# Mutations in a minibinder against *Henosepilachna vigintioctopunctata* dihydrofolate reductase

The target is dihydrofolate reductase from *Henosepilachna vigintioctopunctata*.

Target sequence: MVLQYNLITTITENLGIGKDNELPFDLPTIVEYCETFCAQTKDKTKKNLMIFGRKTWDSLKDDEKPLFGLINFVLTSRDDLDVSKYPDVYVFHSWKDMNDKLINPEFKKKYETIWIGGGTELYDYAQKSEHFFRAYIMRLKKFYESDVFFPKLVDNVRRIDDERLPKGIQFHDGVEWEFEAWENTNLPKN

Starting binder sequence: MYTLKEFRRMFLELLKEADKVLDSKQMRAILKVLAASREAAKDNDDGFSEEDAKFFLDQLKEILK

Here is the predicted structure of the unmutated complex.
Amino acid sequence: MVLQYNLITTITENLGIGKDNELPFDLPTIVEYCETFCAQTKDKTKKNLMIFGRKTWDSLKDDEKPLFGLINFVLTSRDDLDVSKYPDVYVFHSWKDMNDKLINPEFKKKYETIWIGGGTELYDYAQKSEHFFRAYIMRLKKFYESDVFFPKLVDNVRRIDDERLPKGIQFHDGVEWEFEAWENTNLPKN
Amino acid sequence: MYTLKEFRRMFLELLKEADKVLDSKQMRAILKVLAASREAAKDNDDGFSEEDAKFFLDQLKEILK
């Protein structure tokens, strides 16, 4: 099985993804849309999977844990995170251990899409990985004060059309935004 | 009375049970209904009557057909 990492992010005009351990914006319709997009599967017996860091997990309020409708993979170097009370939440201390779970024959039957949900370090690692497949970016056309940023896409990507994305400029929550899909140009193709 | 969070959970359960992946037109329609539901909730302290929740969920069900 070939693993395919798909980055998913909402970025501000200034590439912000965080401020004071929260999102730098309060755009609930746009956030709900992202959740809807990430939750879609072709096989309704499966879920999509979201990989994100400990800081992102800690930024979720108690009623936001776990990310609903998704298998949650939390990547952290810390060994004090207990997720046993949450269904479909797993903790890993390395990309290798996490990938070993993803390719396990019984586990791979449970998911379709692997989403990388941040933060900055996970985005950066994933897009430089041999497993990098695509980046899905909800780009806001507004500045927001931020202290955590998306690491910029690697140069080996090209814009693609994806039939699931709304076309062109959207306007919700008082903000213009666009949903972009980018694909790794180093993938094997014939 | 339902909160916006309870409404979101109900929609995501409908989405999980849907027998298809939505195209861009359907995703735009979903976004429109979600935006309308949030506007409707503003007058009720970010909440809905059961009738309002059913109204919006029925629209979402139609899109998911």

All structures and binding outcomes here are computed predictions, and none comes from a measurement.

## Design 1: tyrosine in place of Arg8, glycine in place of Ser24

The starting binder is the first baseline. Arg8, in its first helix, lies against target Glu32 and forms a salt bridge with Glu35. Ser24, in its second helix, shares a backbone hydrogen bond with target Glu163 and touches Leu165.

Predicted affinity rises, and both mutations enter the baseline. Tyr8 rests against target Glu32 and Glu35 and hydrogen-bonds to Thr36 and the backbones of Glu32 and Thr36. Gly24 keeps the backbone bond but loses the Leu165 contact, while binder Glu17 and Asp19 gain contacts with target Lys44. A ring with a polar tip plausibly suits this target helix, although neither mutation is tested alone.

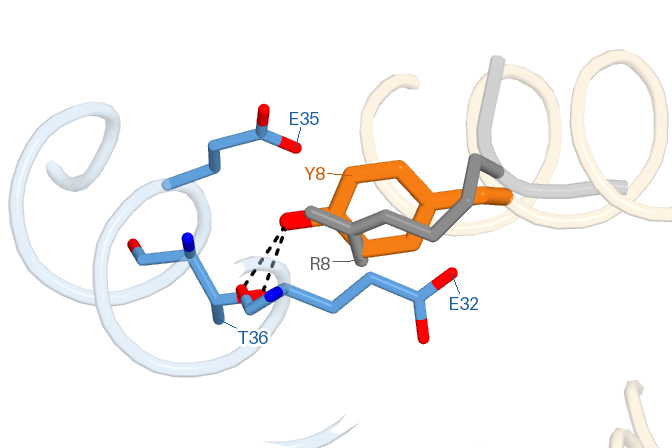
Tyrosine in place of binder Arg8 beside target Glu32, Glu35 and Thr36, with the old side chain gray, the new one orange and target residues blue. These views use one predicted model apiece and draw its polar contacts as dashes; only those that persist from model to model count as bonds in the text.

## Design 2: lysine in place of Leu31

Leu31, in the binder's second helix, sits against target Thr29, Tyr33 and His172.

The mutation is predicted to be very harmful and is dropped. The binder can no longer be placed reliably on the target, probably because a charged group is costly to bury among these uncharged, partly aromatic neighbors.

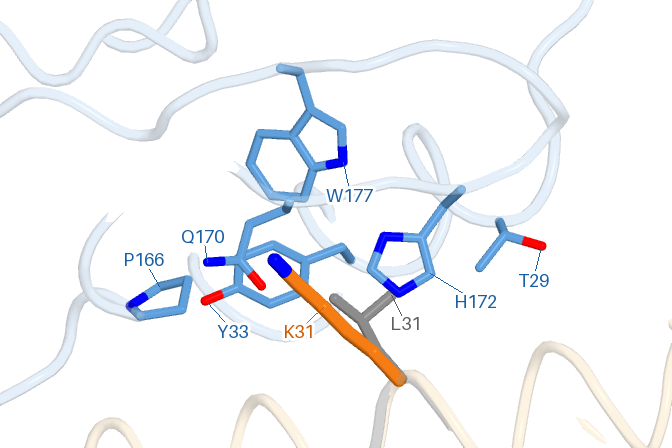
Lysine in place of binder Leu31, overlaid on the baseline pose near target Thr29, Tyr33, His172 and Trp177.

## Design 3: tyrosine in place of Asp23

Asp23, in the loop just before the binder's second helix, only grazes target Glu163 and Arg164.

Predicted affinity falls sharply, with no dependable binding arrangement, so Asp23 stays. Its slight contacts do not explain the loss. Aspartate often stabilizes the start of a helix, a role tyrosine would fill poorly.

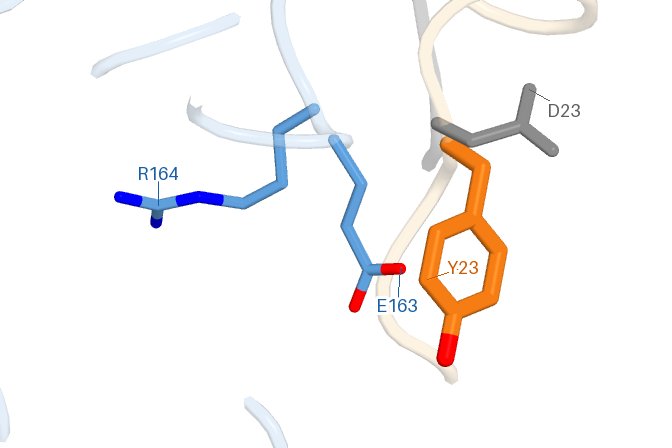
Tyrosine in place of binder Asp23, with target Glu163 and Arg164.

## Design 4: phenylalanine in place of Val21, leucine in place of Arg38

The binder's loop residue Val21 contacts target Gln40, Thr41, Lys42 and Arg164. Arg38, in the second helix, leans on target Pro28 and forms a salt bridge with Glu32.

Together the mutations are predicted to be strongly harmful, and the baseline stands. The complex is too uncertain to show new contacts. Leucine cannot form the salt bridge, but the larger residue at position 21 may also contribute.

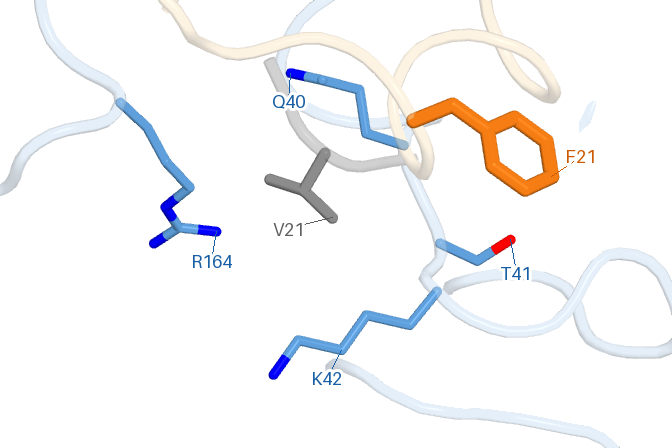
Phenylalanine in place of binder Val21, overlaid on the baseline pose with target Gln40, Thr41, Lys42 and Arg164.

## Design 5: serine in place of Phe11 and of Asp23

Phe11, in the binder's first helix, rests against target Thr36, while Asp23 lightly brushes target Glu163 and Arg164.

A large fall in predicted affinity follows, and neither serine is kept. The binder's placement becomes uncertain. Losing the phenyl ring could leave a gap at the interface or loosen the binder's core, though Asp23 has already proved sensitive to change.

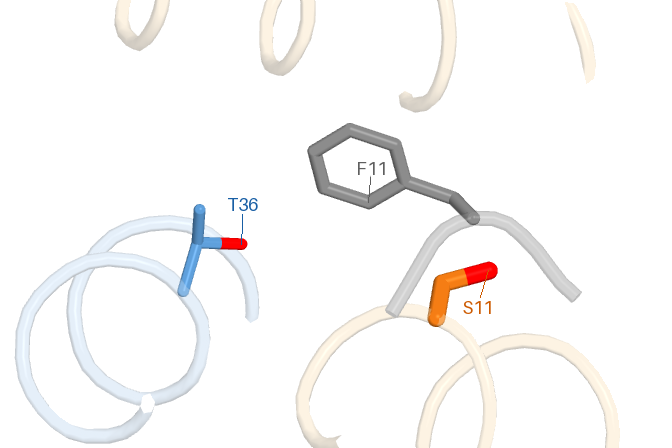
Serine in place of binder Phe11, overlaid on the baseline pose with target Thr36.

## Design 6: tyrosine in place of Leu12, alanine in place of Leu22

Leu12, in the binder's first helix, contacts target Phe68. The binder's loop residue Leu22 lies against target Gln40 and hydrogen-bonds to it through its backbone.

Predicted affinity drops steeply, and both leucines stay. No credible pose emerges. Tyrosine may crowd the interface and alanine may leave too little side chain beside Gln40, but the effects cannot be separated.

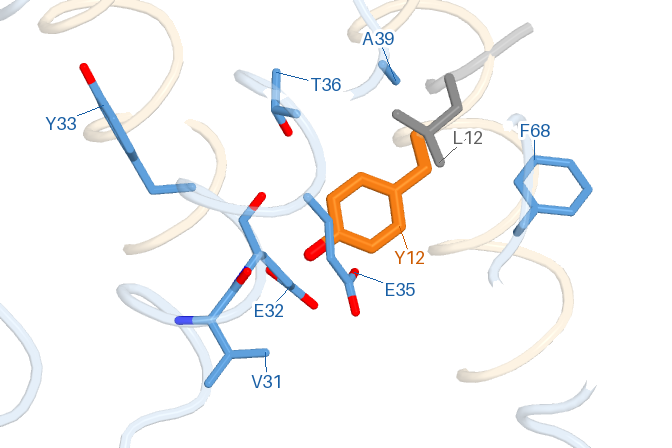
Tyrosine in place of binder Leu12, overlaid on the baseline pose near target Glu32, Glu35, Thr36, Ala39 and Phe68.

## Design 7: phenylalanine in place of Val21

This time binder Val21, which contacts target Gln40, Thr41, Lys42 and Arg164, changes alone.

The mutation is predicted to be harmful and is set aside. Phe21 reaches the same target residues. Binder Leu15 gains contact with target Thr36, but binder Lys16, Glu17 and Asp19 lose interactions with target Lys44, so the ring may strain the loop. The fall is smaller than in design 4, suggesting that replacing Arg38 adds to the damage there.

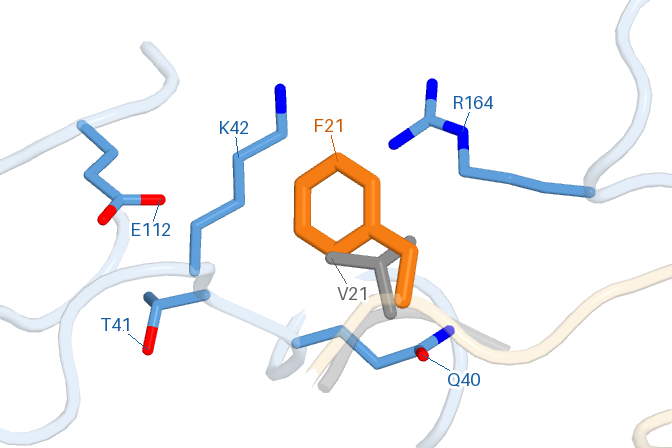
Phenylalanine in place of binder Val21, with target Gln40, Thr41, Lys42, Glu112 and Arg164.

## Design 8: glutamine in place of Leu22, tyrosine in place of Arg38

Binder Leu22 meets target Gln40 through close contact and a backbone hydrogen bond. Binder Arg38 touches target Pro28 and pairs with Glu32.

The combination is predicted to be severely harmful and is discarded. Its pose is unreliable. Losing either a hydrophobic side chain or the salt bridge could be responsible.

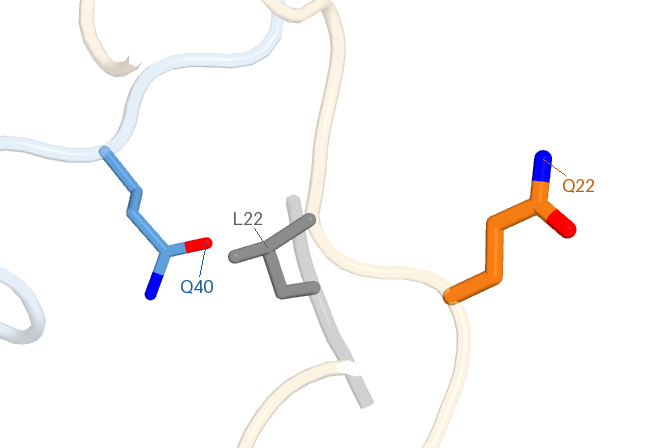
Glutamine in place of binder Leu22, overlaid on the baseline pose with target Gln40.

## Design 9: isoleucine in place of Leu31, tyrosine in place of Leu34

Both positions lie in the binder's second helix. Leu31 contacts target Thr29, Tyr33 and His172, whereas Leu34 only skims target Glu32 and Thr36.

Predicted affinity falls far below the baseline, which is retained. The binder finds no well-defined position. Isoleucine branches closer to the backbone and may fit differently from leucine, or Tyr34 may be too bulky.

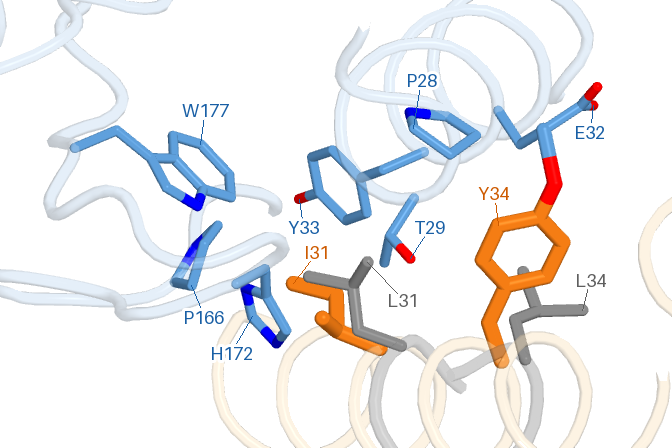
Isoleucine and tyrosine in place of binder Leu31 and Leu34, near target Thr29, Glu32, Tyr33, His172 and Trp177.

## Design 10: tyrosine in place of Leu31

Here the only change is at binder Leu31, next to target Thr29, Tyr33 and His172.

Tyrosine is predicted to be highly harmful and is not adopted. The modelled complex is again uncertain. Taken with the lysine result, this suggests a snug site that prefers a medium-sized nonpolar side chain.

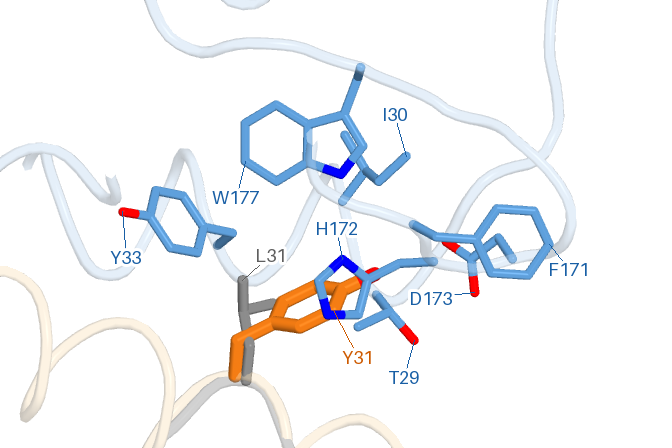
Tyrosine in place of binder Leu31, overlaid on the baseline pose near target Thr29, Tyr33, His172 and Trp177.

## Design 11: aspartate in place of Arg9, glutamine in place of Lys20

Arg9, in the binder's first helix, hydrogen-bonds to the backbone of target Asp63 and lies against Phe68. The binder's loop residue Lys20 has only marginal contact with target Gln40 and Thr41.

Predicted affinity falls, so the baseline is unchanged. Asp9 loses the hydrogen bond and scarcely reaches Phe68, while Gln20 remains peripheral. Among other shifts, binder Leu15 and Val21 lose contact with target Gln40, and binder Glu17 loses its salt bridge to target Lys44. The short, acidic Asp9 is a plausible cause, but it is not tested alone.

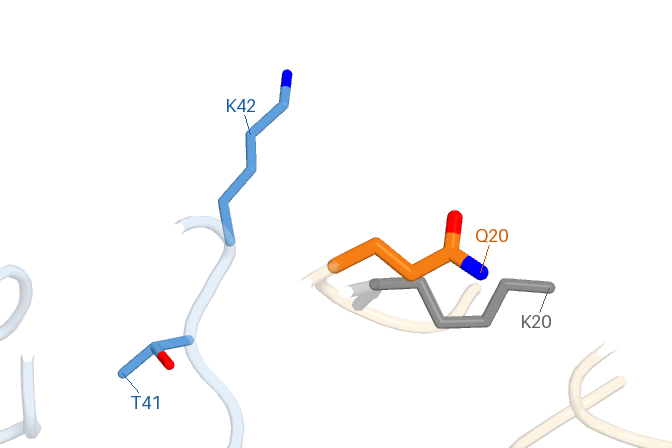
Glutamine in place of binder Lys20, with target Thr41 and Lys42.

## Design 12: lysine in place of Arg9, phenylalanine in place of Leu12

Binder Arg9 and Leu12 both contact target Phe68, and Arg9 also bonds to the backbone of target Asp63.

Although chemically conservative, the pair is predicted to be very harmful and is left behind. No trustworthy pose results. Lysine lacks arginine's flat hydrogen-bonding group, and phenylalanine, like tyrosine in design 6, may be too large for position 12.

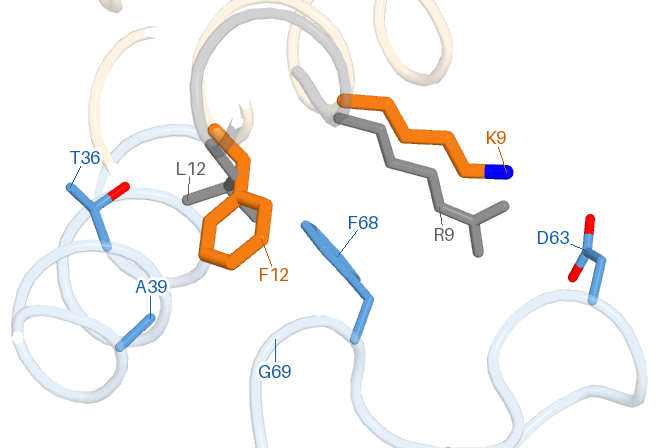
Lysine and phenylalanine in place of binder Arg9 and Leu12, with target Thr36, Ala39, Asp63, Phe68 and Gly69.

## Design 13: glycine in place of Lys20, phenylalanine in place of Val21

In the binder's loop, Lys20 grazes target Gln40 and Thr41, and Val21 sits against target Gln40, Thr41, Lys42 and Arg164.

Predicted affinity rises, making this the new baseline. Phe21 keeps valine's partners, and Gly20 lightly touches target Thr41 and Lys44. Since Phe21 alone is predicted to be harmful, glycine makes the difference, perhaps by letting the loop bend to accommodate the ring. The same Lys44 interactions disappear as in design 7, so their loss does not explain the opposite outcomes.

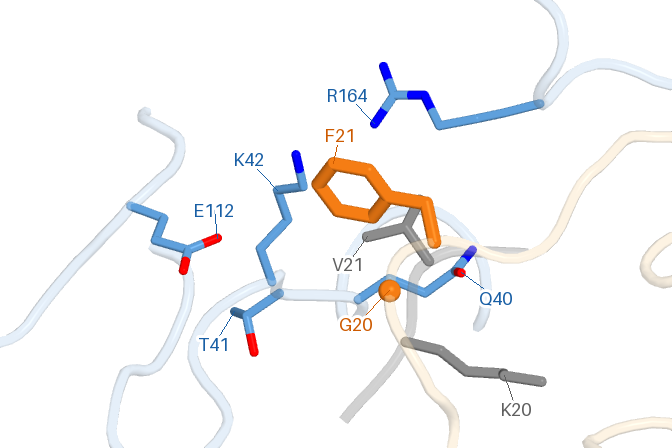
Glycine and phenylalanine in place of binder Lys20 and Val21, with target Gln40, Thr41, Lys42, Glu112 and Arg164.

## Design 14: glutamate in place of Ala35

Ala35, in the binder's second helix, only just reaches target Thr29.

The mutation is predicted to be harmless but brings no clear gain, so alanine stays. Glu35 of the binder contacts target Thr29 and His172 while approaching the negative charge of Asp173. Added contact and repulsion may roughly cancel.

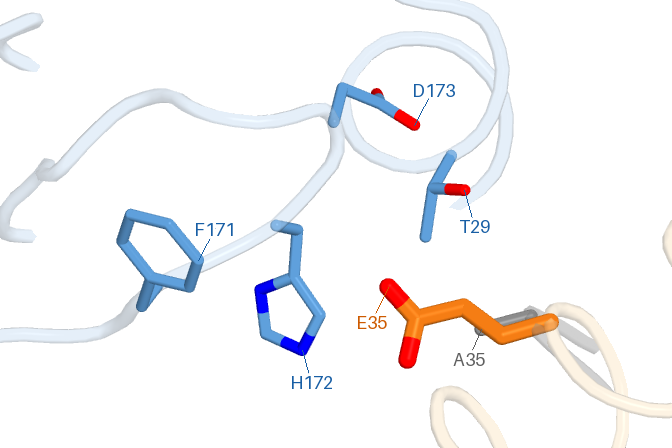
Glutamate in place of binder Ala35, with target Thr29, Phe171, His172 and Asp173.

## Design 15: glutamate in place of Lys5, phenylalanine in place of Leu15

In the binder's first helix, Lys5 forms a salt bridge with target Asp63, and Leu15 contacts target Gln40.

Predicted affinity falls markedly, and both mutations are dropped. Glu5 now puts a like charge beside target Asp63. Phe15 spreads over target Thr36, Ala39 and Gln40, but binder Tyr8 and Arg9 lose hydrogen bonds to the target backbone, even as Tyr8 gains one to target Glu35. Charge repulsion is a likely contributor, though the larger ring could also shift the helix.

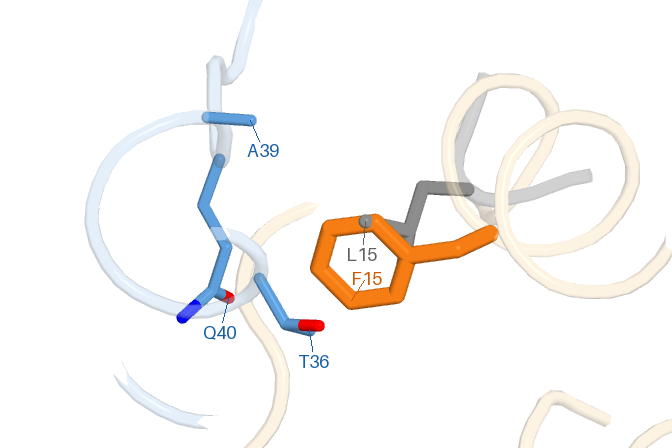
Phenylalanine in place of binder Leu15, with target Thr36, Ala39 and Gln40.

## Design 16: aspartate in place of Arg28

Arg28, in the binder's second helix, makes only faint contact with target Pro166, Lys167 and Gln170 in the baseline.

Predicted affinity holds about steady, and the mutation is not kept. Asp28 merely brushes target His172. Nearby contacts are traded: binder Gly24 loses its backbone bond, for example, while binder Arg38 gains a hydrogen bond to target Thr29. The tolerance of a charge reversal suggests that arginine contributes little here.

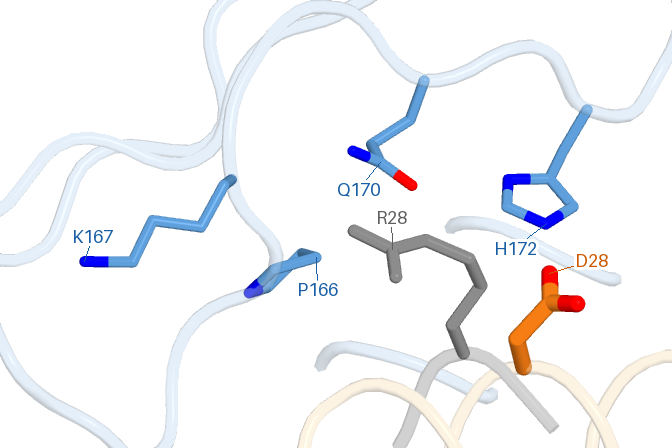
Aspartate in place of binder Arg28, with target Pro166, Lys167, Gln170 and His172.

## Design 17: leucine in place of Arg28

The same binder arginine, loosely touching target Pro166, Lys167 and Gln170, now gives way to a nonpolar residue.

The mutation is predicted to be strongly helpful and joins the baseline. Leu28 settles against target Pro166, Gln170 and Trp177. The proline and tryptophan rings offer a hydrophobic surface that leucine probably covers better than either charged residue does.

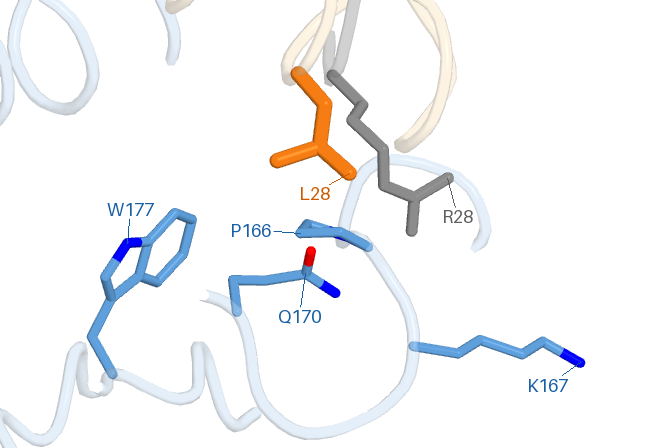
Leucine in place of binder Arg28, with target Pro166, Lys167, Gln170 and Trp177.

## Design 18: glutamine in place of Glu13, lysine in place of Leu31

Glu13, in the binder's first helix, is in slight contact with target Phe68. Binder Leu31 still lies against target Thr29, Tyr33 and His172.

Predicted affinity plunges, no reliable pose remains, and the baseline is kept. Lys31 alone has a similar effect in design 2, so it probably accounts for the fall, leaving the effect of Gln13 unknown.

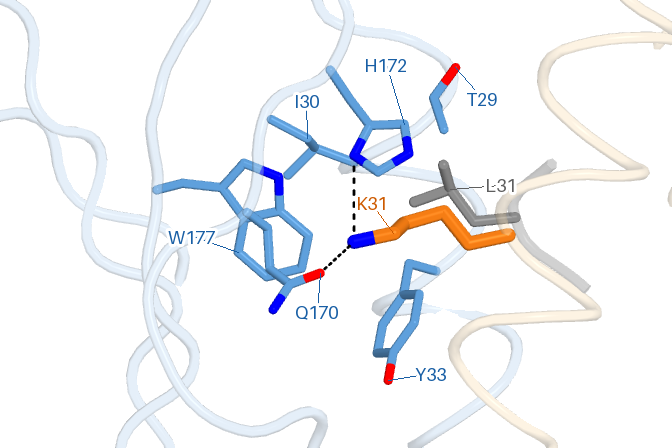
Lysine in place of binder Leu31, near target Thr29, Tyr33, His172 and Trp177.

## The final binder and the target's preferences

Design 17 is the best overall, carrying Tyr8, Gly20, Phe21, Gly24 and Leu28. Its interface is modelled with confidence, and its predicted affinity is far above that of the starting binder.

Final binder sequence: MYTLKEFYRMFLELLKEADGFLDGKQMLAILKVLAASREAAKDNDDGFSEEDAKFFLDQLKEILK

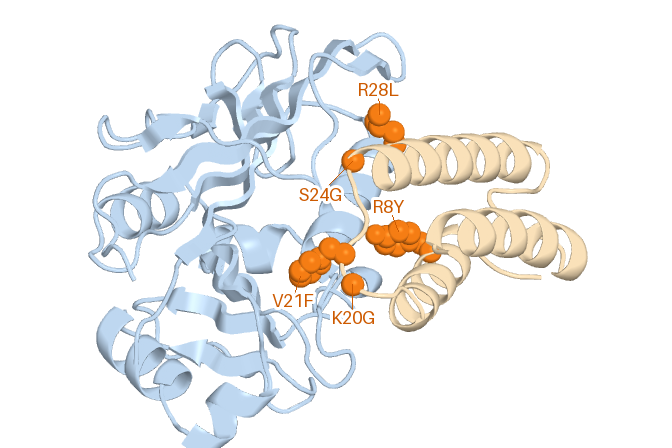
The final complex, with the target pale blue, the binder pale orange and side chains that differ from the start shown as orange spheres.

The clearest preference in the predictions is for medium-sized hydrophobic side chains on the binder's second helix: Leu28 against target Pro166 and Trp177, and Leu31 against target Tyr33 and His172. Beside them, binder Met27 contacts target Tyr33, Thr36 and Phe37, and binder Arg38 supplies a positive charge for target Glu32.

On the first helix, the favored designs place Tyr8 at target Glu32 and Thr36, with Lys5 and Arg9 toward target Asp63. Binder Phe11, Leu12 and Leu15 provide nonpolar contact across target Thr36, Phe68 and Gln40. In the binder's loop, the predictions favor keeping Leu22 and Asp23, and support Phe21 only alongside Gly20. Most of these preferences rest on paired mutations and are less certain.

The predictions argue against lysine or tyrosine at binder position 31 and tyrosine at 23. More tentatively, they disfavor acidic residues at 5 and 9, aromatic rings at 12, a small polar residue at 11 and loss of the charge at 38.